The binder covered a largely helical surface of a DUF7673 family protein from Shimia thalassica, where two helical stretches and a short connecting loop presented a mixture of hydrophobic and polar side chains. All structures and binding outcomes described here were computed, and none was measured experimentally.

Target sequence: MSKRTLMNNLNLEKISHRTTVQNSYDSLYEFAVRHDTPSSRVAGDVILATYNSETFKFDFHEIHSLSTVNIRAVLTILANHLKTREDAVEYLSEDQIDRLKVSRGFPAHTEFLQTGCTSEG

Starting 67-residue minibinder: SERSERYRRRVLAKARAAGIPLSERKIRPIVSIFEILGADDGEADAIVFLLIGPSDEDLRFLARRLQ

The predicted pose of the binder on its target:
């Protein structure tokens, strides 16, 4: 196998992993914003813990209430965060993160809902 | 399987290196989660640190749900 072919295979694997992480953030975010339940709040808390772990925390035990798809998503984004140090801003927009923060009583990075403007992407 | 045995050895090595006592009942569900997630070696290392803290019952529940 040539050196170039090996590098291409490694790049494709990296893209596949990033897509898996992206889908995991999207699934958790959609659940977190479409519902107002203890389990949907846990999904949002996990996302925010990867955004700012000093401010936002979750109990691992609370993950039991999630669907199988969302349990897998939680494990995926947490493992990626621990492995790569990437956080939620790599996968979700500032407006999405602000929505989760505001629902928990924290200030938005921008006043998106008040002005109708999106934050920087 | 050979993959399961590799994950098992890695879990034991990580727990020993961290000085964390790991019950035998906790090892099995952790390995099952790695297999279900298809974790590579780097991901397995990260997941071990995530999963050592939960109780044995929590891990068994998660492993069952992921099957």
């Amino acid at each position: 196998m040539s050196k170039r072919t090996l590098m291409n295979n490694l790049n494709l694997e990296k893209i596949s992993h990033r897509t898996t992480v992206q889908n995991s953030y999207d699934s958790l975010y959609e659940f977190a914003v479409r519902h107002d339940t203890p389990s949907s709040r846990v999904a949002g808390d996990v996302i925010l813990a990867t955004y700012n772990s000093e401010t936002f925390k979750f109990d691992f035990h609370e993950i039991h209430s999630l669907s199988t798809v969302n349990i897998r998503a939680v494990l995926t984004i947490l493992a990626n965060h621990l492995k790569t140090r990437e956080d939620a801003v790599e996968y979700l927009s500032e407006d999405q993160i602000d929505r989760l923060k505001v629902s928990r009583g924290f200030p938005a990075h921008t006043e998106f809902l008040q002005t109708g403007c999106t934050s920087e992407g | 399987s050979e993959r399961s045995e590799r994950y098992r050895r890695r879990v034991l090595a990580k727990a020993r290196a961290a000085g964390i006592p790991l019950s035998e009942r906790k090892i099995r569900p952790i390995v099952s989660i790695f297999e279900i997630l298809g974790a590579d070696d780097g991901e397995a290392d990260a997941i071990v640190f995530l999963l050592i803290g939960p109780s044995d019952e929590d891990l068994r529940f998660l492993a069952r749900r992921l099957q």

The surface ran from the target's Phe60 through the loop at Leu66 and Ser67 to Lys83. The starting binder could not be placed on the target reliably. Each variant was made from, and compared with, the best design up to that point, termed the parent sequence. Mutations always refer to the binder.

## Variant 1: positions 43, 47 and 54

Glu43→Asp/Ile47→Leu/Pro54→Arg altered two residues of helix 3 and one in the following loop, none with assignable contacts. Predicted binding improved, and the variant became the parent sequence. Asp43 formed a salt bridge with target Lys83, Leu47 rested on target Ala79, and Arg54 lay against target Phe60. Charge pairing and nonpolar contact plausibly anchored the binder, although no mutation could be credited alone.

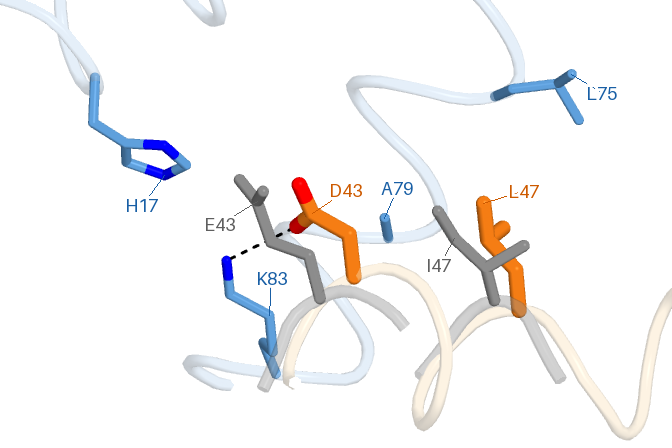
Glu43→Asp/Ile47→Leu near Leu75, Ala79 and Lys83, with old side chains gray, new ones orange and target residues blue. In every panel, a dashed line is a polar contact in that particular model; the discussion ignores those that don't recur across predictions.

## Variant 2: position 65

Arg65→Leu replaced a helix 4 residue that hydrogen-bonded to the backbone of target His64 and Leu66, bonded through its own backbone to target Thr68, and touched target Ile71. The mutation hurt predicted binding and was discarded. The complex could no longer be modelled with confidence, probably because a leucine side chain offers the target backbone no hydrogen bonds.

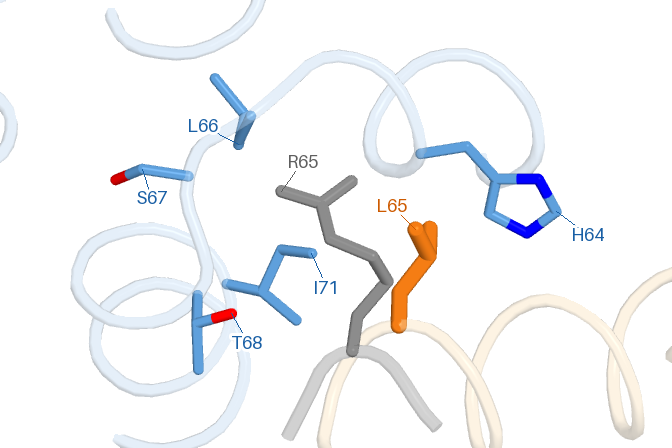
Arg65→Leu with target His64, Leu66, Thr68 and Ile71.

## Variant 3: positions 46, 47 and 51

Ala46→Val/Leu47→Tyr/Leu51→Met changed helix 3, where Ala46 met target Ala79, Leu82 and Lys83, Leu47 met Ala79, and Leu51 grazed Phe60. Predicted affinity was about the same, so the parent sequence stayed. Val46 and Tyr47 kept their partners, while Met51 reached target Leu75. Elsewhere the binder's Phe61 gained target Ile71, but its Leu37 lost target Arg72 and Leu75, and its Asp40 lost a salt bridge to Lys83. These shifts may have cancelled out.

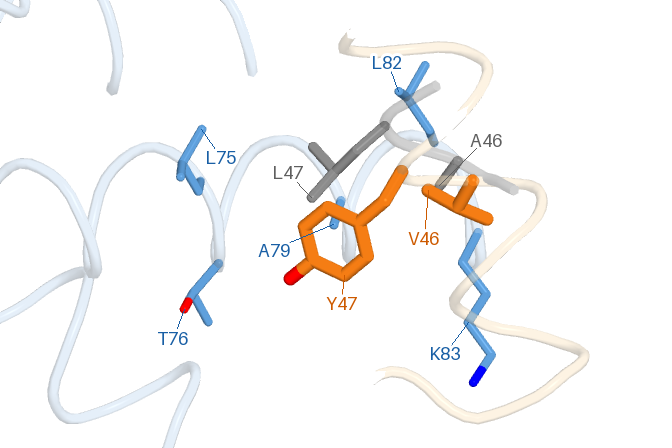
Ala46→Val/Leu47→Tyr with target Leu75, Ala79, Leu82 and Lys83.

## Variant 4: position 58

Asp58→Thr replaced a helix 4 residue only loosely in contact with target His61 and His64. This variant was a stronger predicted binder and was carried forward. Thr58 itself merely brushed target Phe60 and His64, while the binder's Arg65 exchanged its hydrogen bond to target His64 for one to Thr68. An uncharged residue may have sat more easily beside the aromatic ring, but the contacts offered no clear explanation.

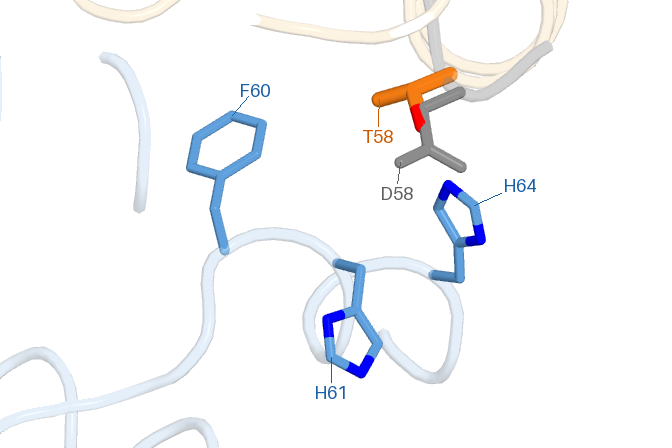
Asp58→Thr with target Phe60, His61 and His64.

## Variant 5: position 61

Phe61→Gln removed a helix 4 ring that lay against target His64 and Ile71. Predicted binding weakened, and the mutation was dropped. Gln61 made only marginal contact with His64, and the binder's Ala46 parted from target Leu82. A polar amide was probably a poor substitute for a hydrophobic side chain here.

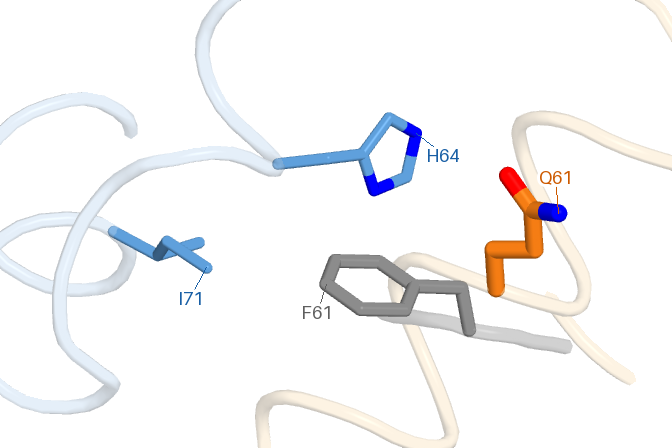
Phe61→Gln with target His64 and Ile71.

## Variant 6: positions 50, 58 and 61

Leu50→Ile/Thr58→Asp/Phe61→Ile combined the restoration of Asp58 with changes to Leu50, which touched target Phe60 and Leu78, and Phe61, which touched His64 and Ile71. Together they neither clearly helped nor hurt predicted binding and were not retained. Ile50 additionally reached target Leu82, Asp58 hydrogen-bonded to target His61, and Ile61 kept only His64. Gains elsewhere may have offset the loss of the previously favorable threonine.

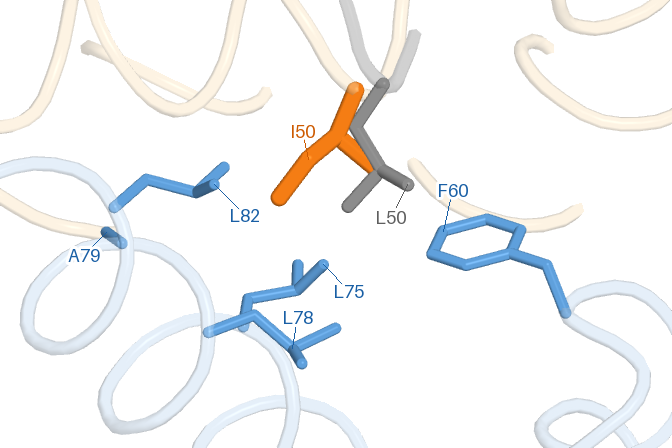
Leu50→Ile with target Phe60, Leu78 and Leu82.

## Variant 7: position 54

Arg54→Val shortened the loop residue lying against target Phe60. Predicted affinity was lower, and arginine was kept. Val54 still touched Phe60, although the binder's Leu47 lost target Leu75 and other contacts appeared elsewhere. These small rearrangements did not clearly explain the decline.

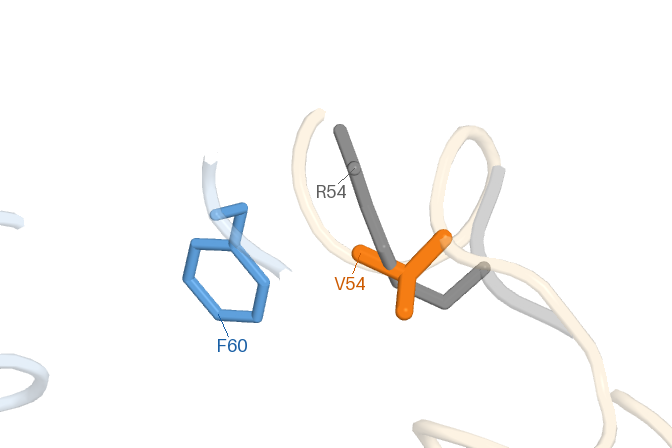
Arg54→Val with target Phe60.

## Variant 8: position 65

Arg65→Gln replaced the residue then hydrogen-bonding to target Leu66 and Thr68 and touching Ile71. The variant differed little from the parent sequence in predicted binding and was not adopted. Gln65 lost Leu66 and Ile71 but settled against Thr68, retaining both side-chain and backbone hydrogen bonds to it. Set beside the leucine result, this suggested that hydrogen bonding mattered more here than positive charge.

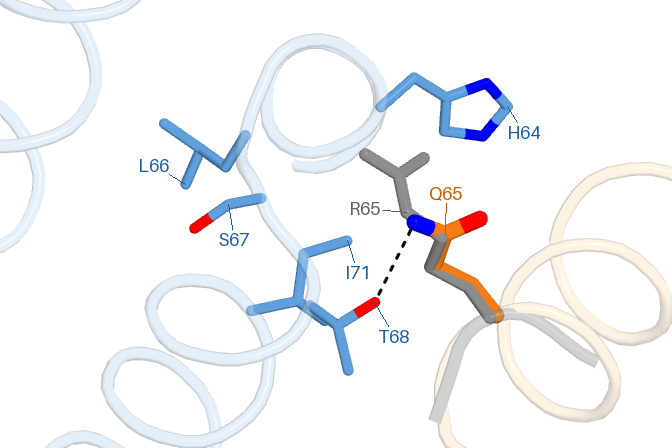
Arg65→Gln with target Leu66, Thr68 and Ile71.

## Variant 9: positions 50 and 61

Leu50→Ile/Phe61→Leu again changed the residues facing target Phe60 and Leu78, and target His64 and Ile71, respectively. Predicted binding improved, and both mutations entered the parent sequence. Ile50 extended its contacts to Leu82, while Leu61 retained His64. The binder's Leu51 now met target Phe60, and its Glu57 and Thr58 engaged target His61, the latter by a hydrogen bond. Closer seating of both helices was a likely reason. Relative to variant 6, the advantage could have come from Thr58, Leu61 or both.

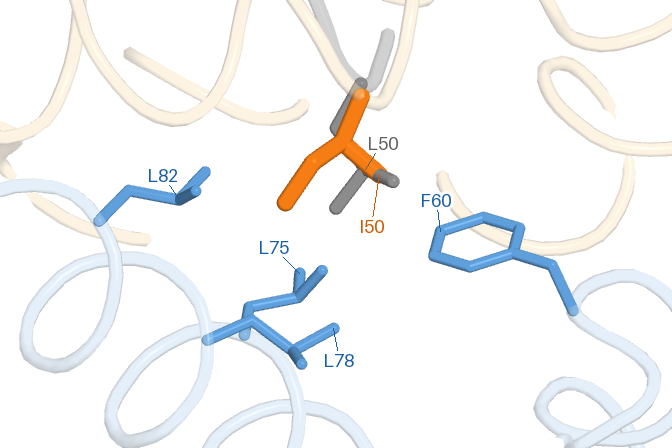
Leu50→Ile with target Phe60, Leu75, Leu78 and Leu82.

## Variant 10: positions 18, 36, 49 and 51

In Ala18→Asp/Ile36→Tyr/Phe49→Gln/Leu51→Phe, the original Ala18 and Phe49 had no persistent target contacts, the backbone of Ile36 hydrogen-bonded to target Arg72, and Leu51 touched target Phe60. The combination helped predicted binding and was retained. Phe51 spanned target Phe60 and Leu75, Tyr36 kept the backbone bond, and the binder's Leu37 formed another to Arg72. Asp18 and Gln49 made no lasting contact. The larger ring at position 51 may have covered the hydrophobic patch better, but its contribution was not isolated.

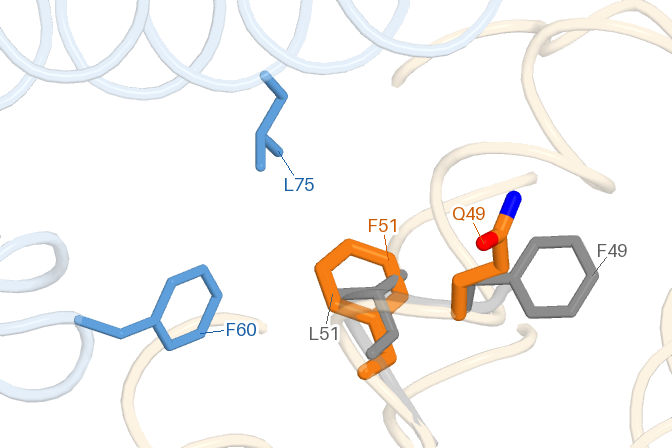
Leu51→Phe/Phe49→Gln with target Phe60 and Leu75.

## Variant 11: positions 34 and 56

Phe34→Leu/Asp56→Glu altered residues in helices 2 and 4, neither in sustained contact with the target. Predicted affinity was higher, and both were carried forward. Neither new residue engaged the target, and the binder's Tyr36 lost its backbone bond to target Arg72, so the contacts did not explain the gain. An effect on the binder's own fold was possible.

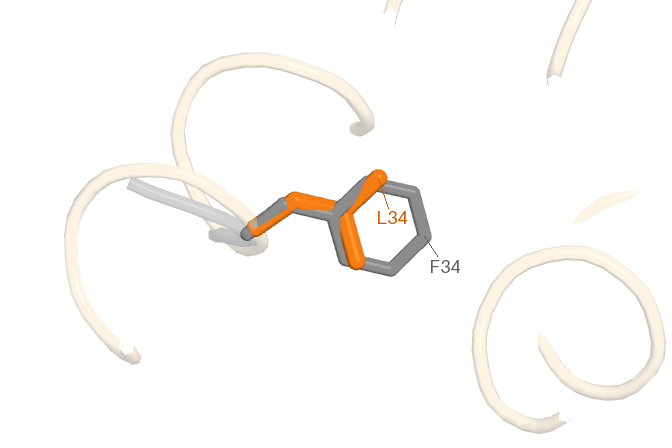
Phe34→Leu, with no target residue close enough to be drawn.

## Variant 12: positions 46, 49, 50 and 58

Ala46→Ile/Gln49→Glu/Ile50→Val/Thr58→Asn changed four interface residues. Ala46 faced target Ala79, Leu82 and Lys83; Gln49 had come to touch Leu82; Ile50 met Phe60, Leu78 and Leu82; and Thr58 touched Phe60 and hydrogen-bonded to His61. The variant was a far weaker predicted binder and was rejected. No reliable binding geometry emerged. Isoleucine may have crowded position 46, where valine had been accommodated, and Val50 may have left a gap, but the causes could not be separated.

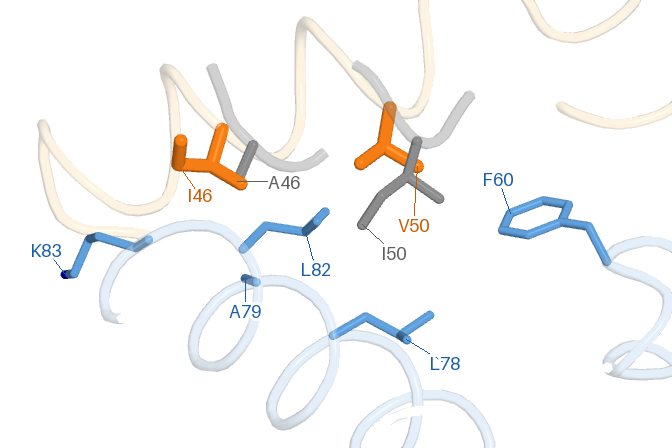
Ala46→Ile/Ile50→Val with target Phe60, Leu78, Ala79, Leu82 and Lys83.

## Variant 13: positions 49, 61 and 62

Gln49→Phe/Leu61→Tyr/Leu62→Lys replaced residues contacting target Leu82, target His64, and target Phe60, His64 and Ile71, respectively. Predicted binding weakened sharply, and the parent sequence stood. The binder's placement became uncertain. Because earlier parents had carried phenylalanine at positions 49 and 61, burial of a charge by Lys62 seemed the likeliest cause, although it was not tested alone.

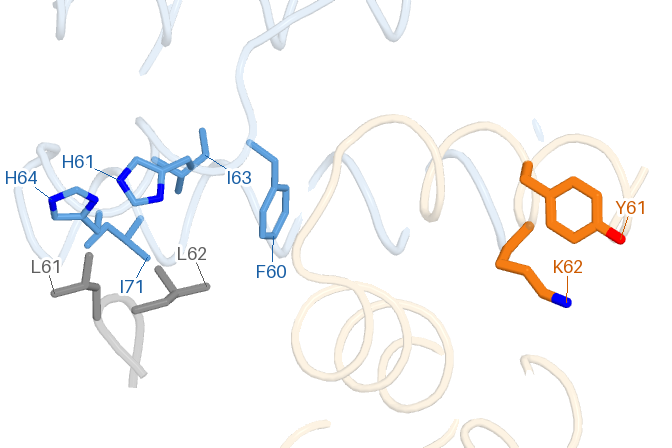
Leu62→Lys/Leu61→Tyr laid onto the parent's pose, with target Phe60, His64 and Ile71.

## Variant 14: position 36

Tyr36→Ile reverted a helix 2 residue that only skimmed target Thr68 and Arg72. The reversion had little effect on predicted binding, and tyrosine remained. Ile36 was likewise in slight contact with Arg72. This peripheral side chain had therefore probably contributed little to the gain in variant 10.

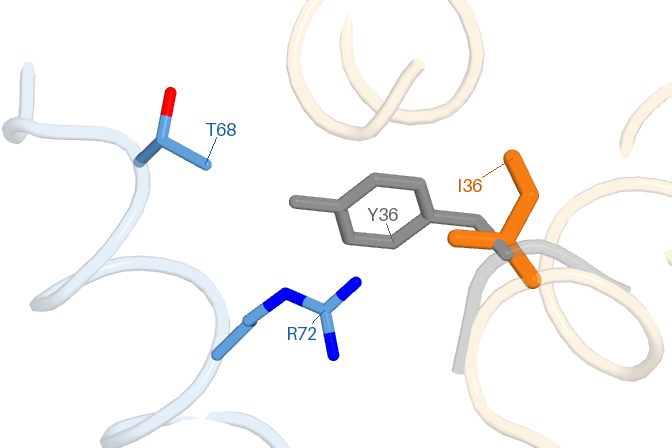
Tyr36→Ile with target Thr68 and Arg72.

## Variant 15: positions 47 and 65

Leu47→Met/Arg65→Met replaced the leucine against target Leu75 and Ala79, and the arginine that hydrogen-bonded to the backbone of target His64 and Leu66 and touched Ile71. Predicted affinity was much lower, and neither mutation was kept. Met47 preserved its contacts. Met65 touched Ile71 and bonded through its backbone to target Thr68, but the side-chain hydrogen bonds were gone. Their loss was the probable cause, consistent with variant 2.

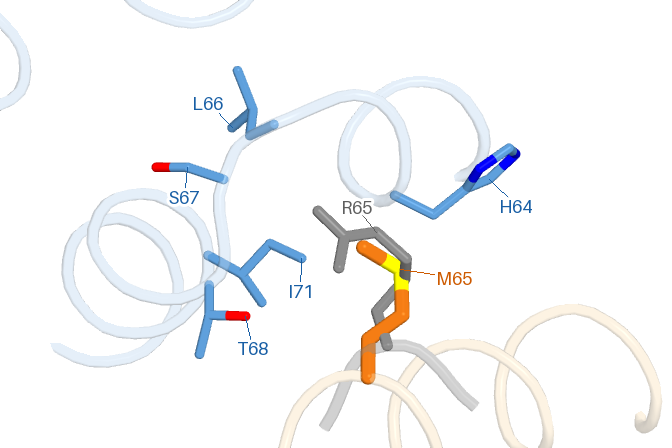
Arg65→Met with target His64, Leu66, Thr68 and Ile71.

## Variant 16: positions 57 and 62

Glu57→Gln/Leu62→Met changed helix 4, where Glu57 touched target His61 and Leu62 met target Phe60, His64 and Ile71. The variant roughly matched the parent sequence in predicted binding and was set aside. Gln57 lost steady contact, while Met62 kept Phe60 and Ile71 and traded His64 for target Ile63. A flexible hydrophobic residue apparently served at position 62, and the Glu57 contact seemed dispensable.

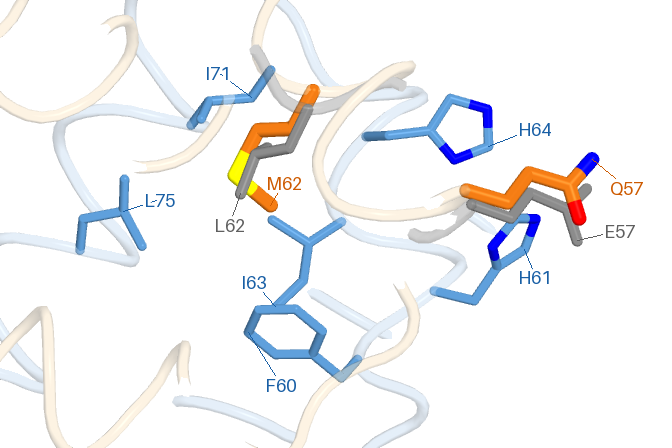
Leu62→Met/Glu57→Gln with target Phe60, His61, Ile63, His64 and Ile71.

## Variant 17: positions 54 and 65

Arg54→Phe/Arg65→Met removed both the arginine beside target Phe60 and the one bonding to the backbone of target His64 and Leu66. Predicted binding weakened greatly, and the variant was discarded. The complex had no dependable modelled arrangement. A nonpolar residue at position 65 had again accompanied a decline, leaving the effect of Phe54 unresolved.

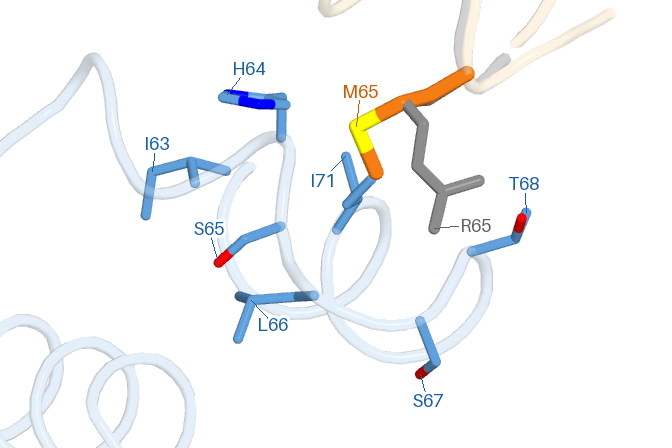
Arg65→Met laid onto the parent's pose, with target His64, Leu66, Thr68 and Ile71.

## Variant 18: positions 54 and 62

Arg54→Pro/Leu62→Ile restored the original loop residue in place of the arginine touching target Phe60, and changed the leucine facing target Phe60, His64 and Ile71. The pair made little difference to predicted binding and was not adopted. Pro54 still met Phe60, and Ile62 exchanged Ile71 for target Ile63. Hydrophobic coverage was apparently preserved, and arginine was not essential at position 54 in this setting.

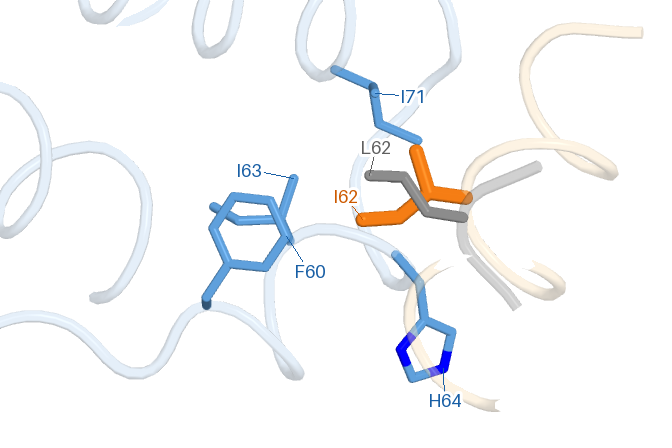
Leu62→Ile with target Phe60, Ile63, His64 and Ile71.

## What the predictions favored

The best design was variant 11, which carried the mutations of variants 1, 4, 9, 10 and 11. Its predicted binding was far better than that of the starting sequence, and its interface was modelled with confidence.

Final sequence: SERSERYRRRVLAKARADGIPLSERKIRPIVSILEYLGADDGDADALVQIFIGRSEETLRLLARRLQ

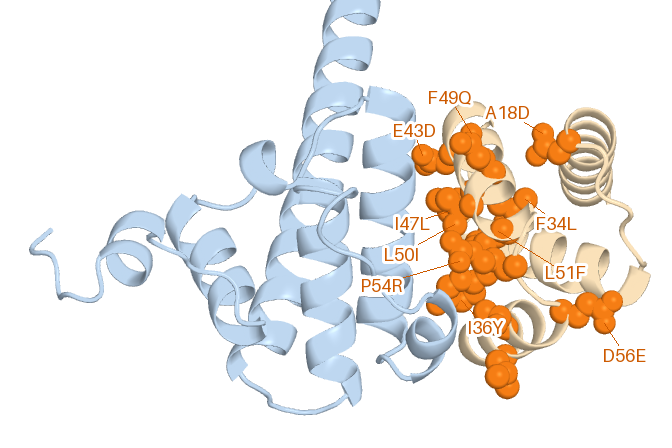
The final complex, with the target pale blue, the binder pale orange and side chains differing from the start as orange spheres.

The predictions favored hydrophobic coverage of target Phe60, Ile71, Leu75, Leu78, Ala79 and Leu82 by binder helices 3 and 4. Helix 3 supplied a small residue at position 46, leucine at 47, isoleucine at 50 and phenylalanine at 51, with Leu37 of helix 2 also covering target Leu75. Helix 4 supplied leucine at 61 and, at 62, leucine, methionine or isoleucine.

Polar contacts bordered this core. Binder Asp43 paired with target Lys83, the backbone of Leu37 bonded to target Arg72, and Thr58, preferred over aspartate, bonded to target His61. The clearest preference was for a hydrogen-bonding side chain, arginine or glutamine, at position 65 beside the target's loop.

The predictions argued against nonpolar residues at position 65, glutamine at 61 and valine at 54. Less certainly, since these appeared only in combinations, they disfavored a charge at 62 and enlarging position 46 to isoleucine while shrinking 50.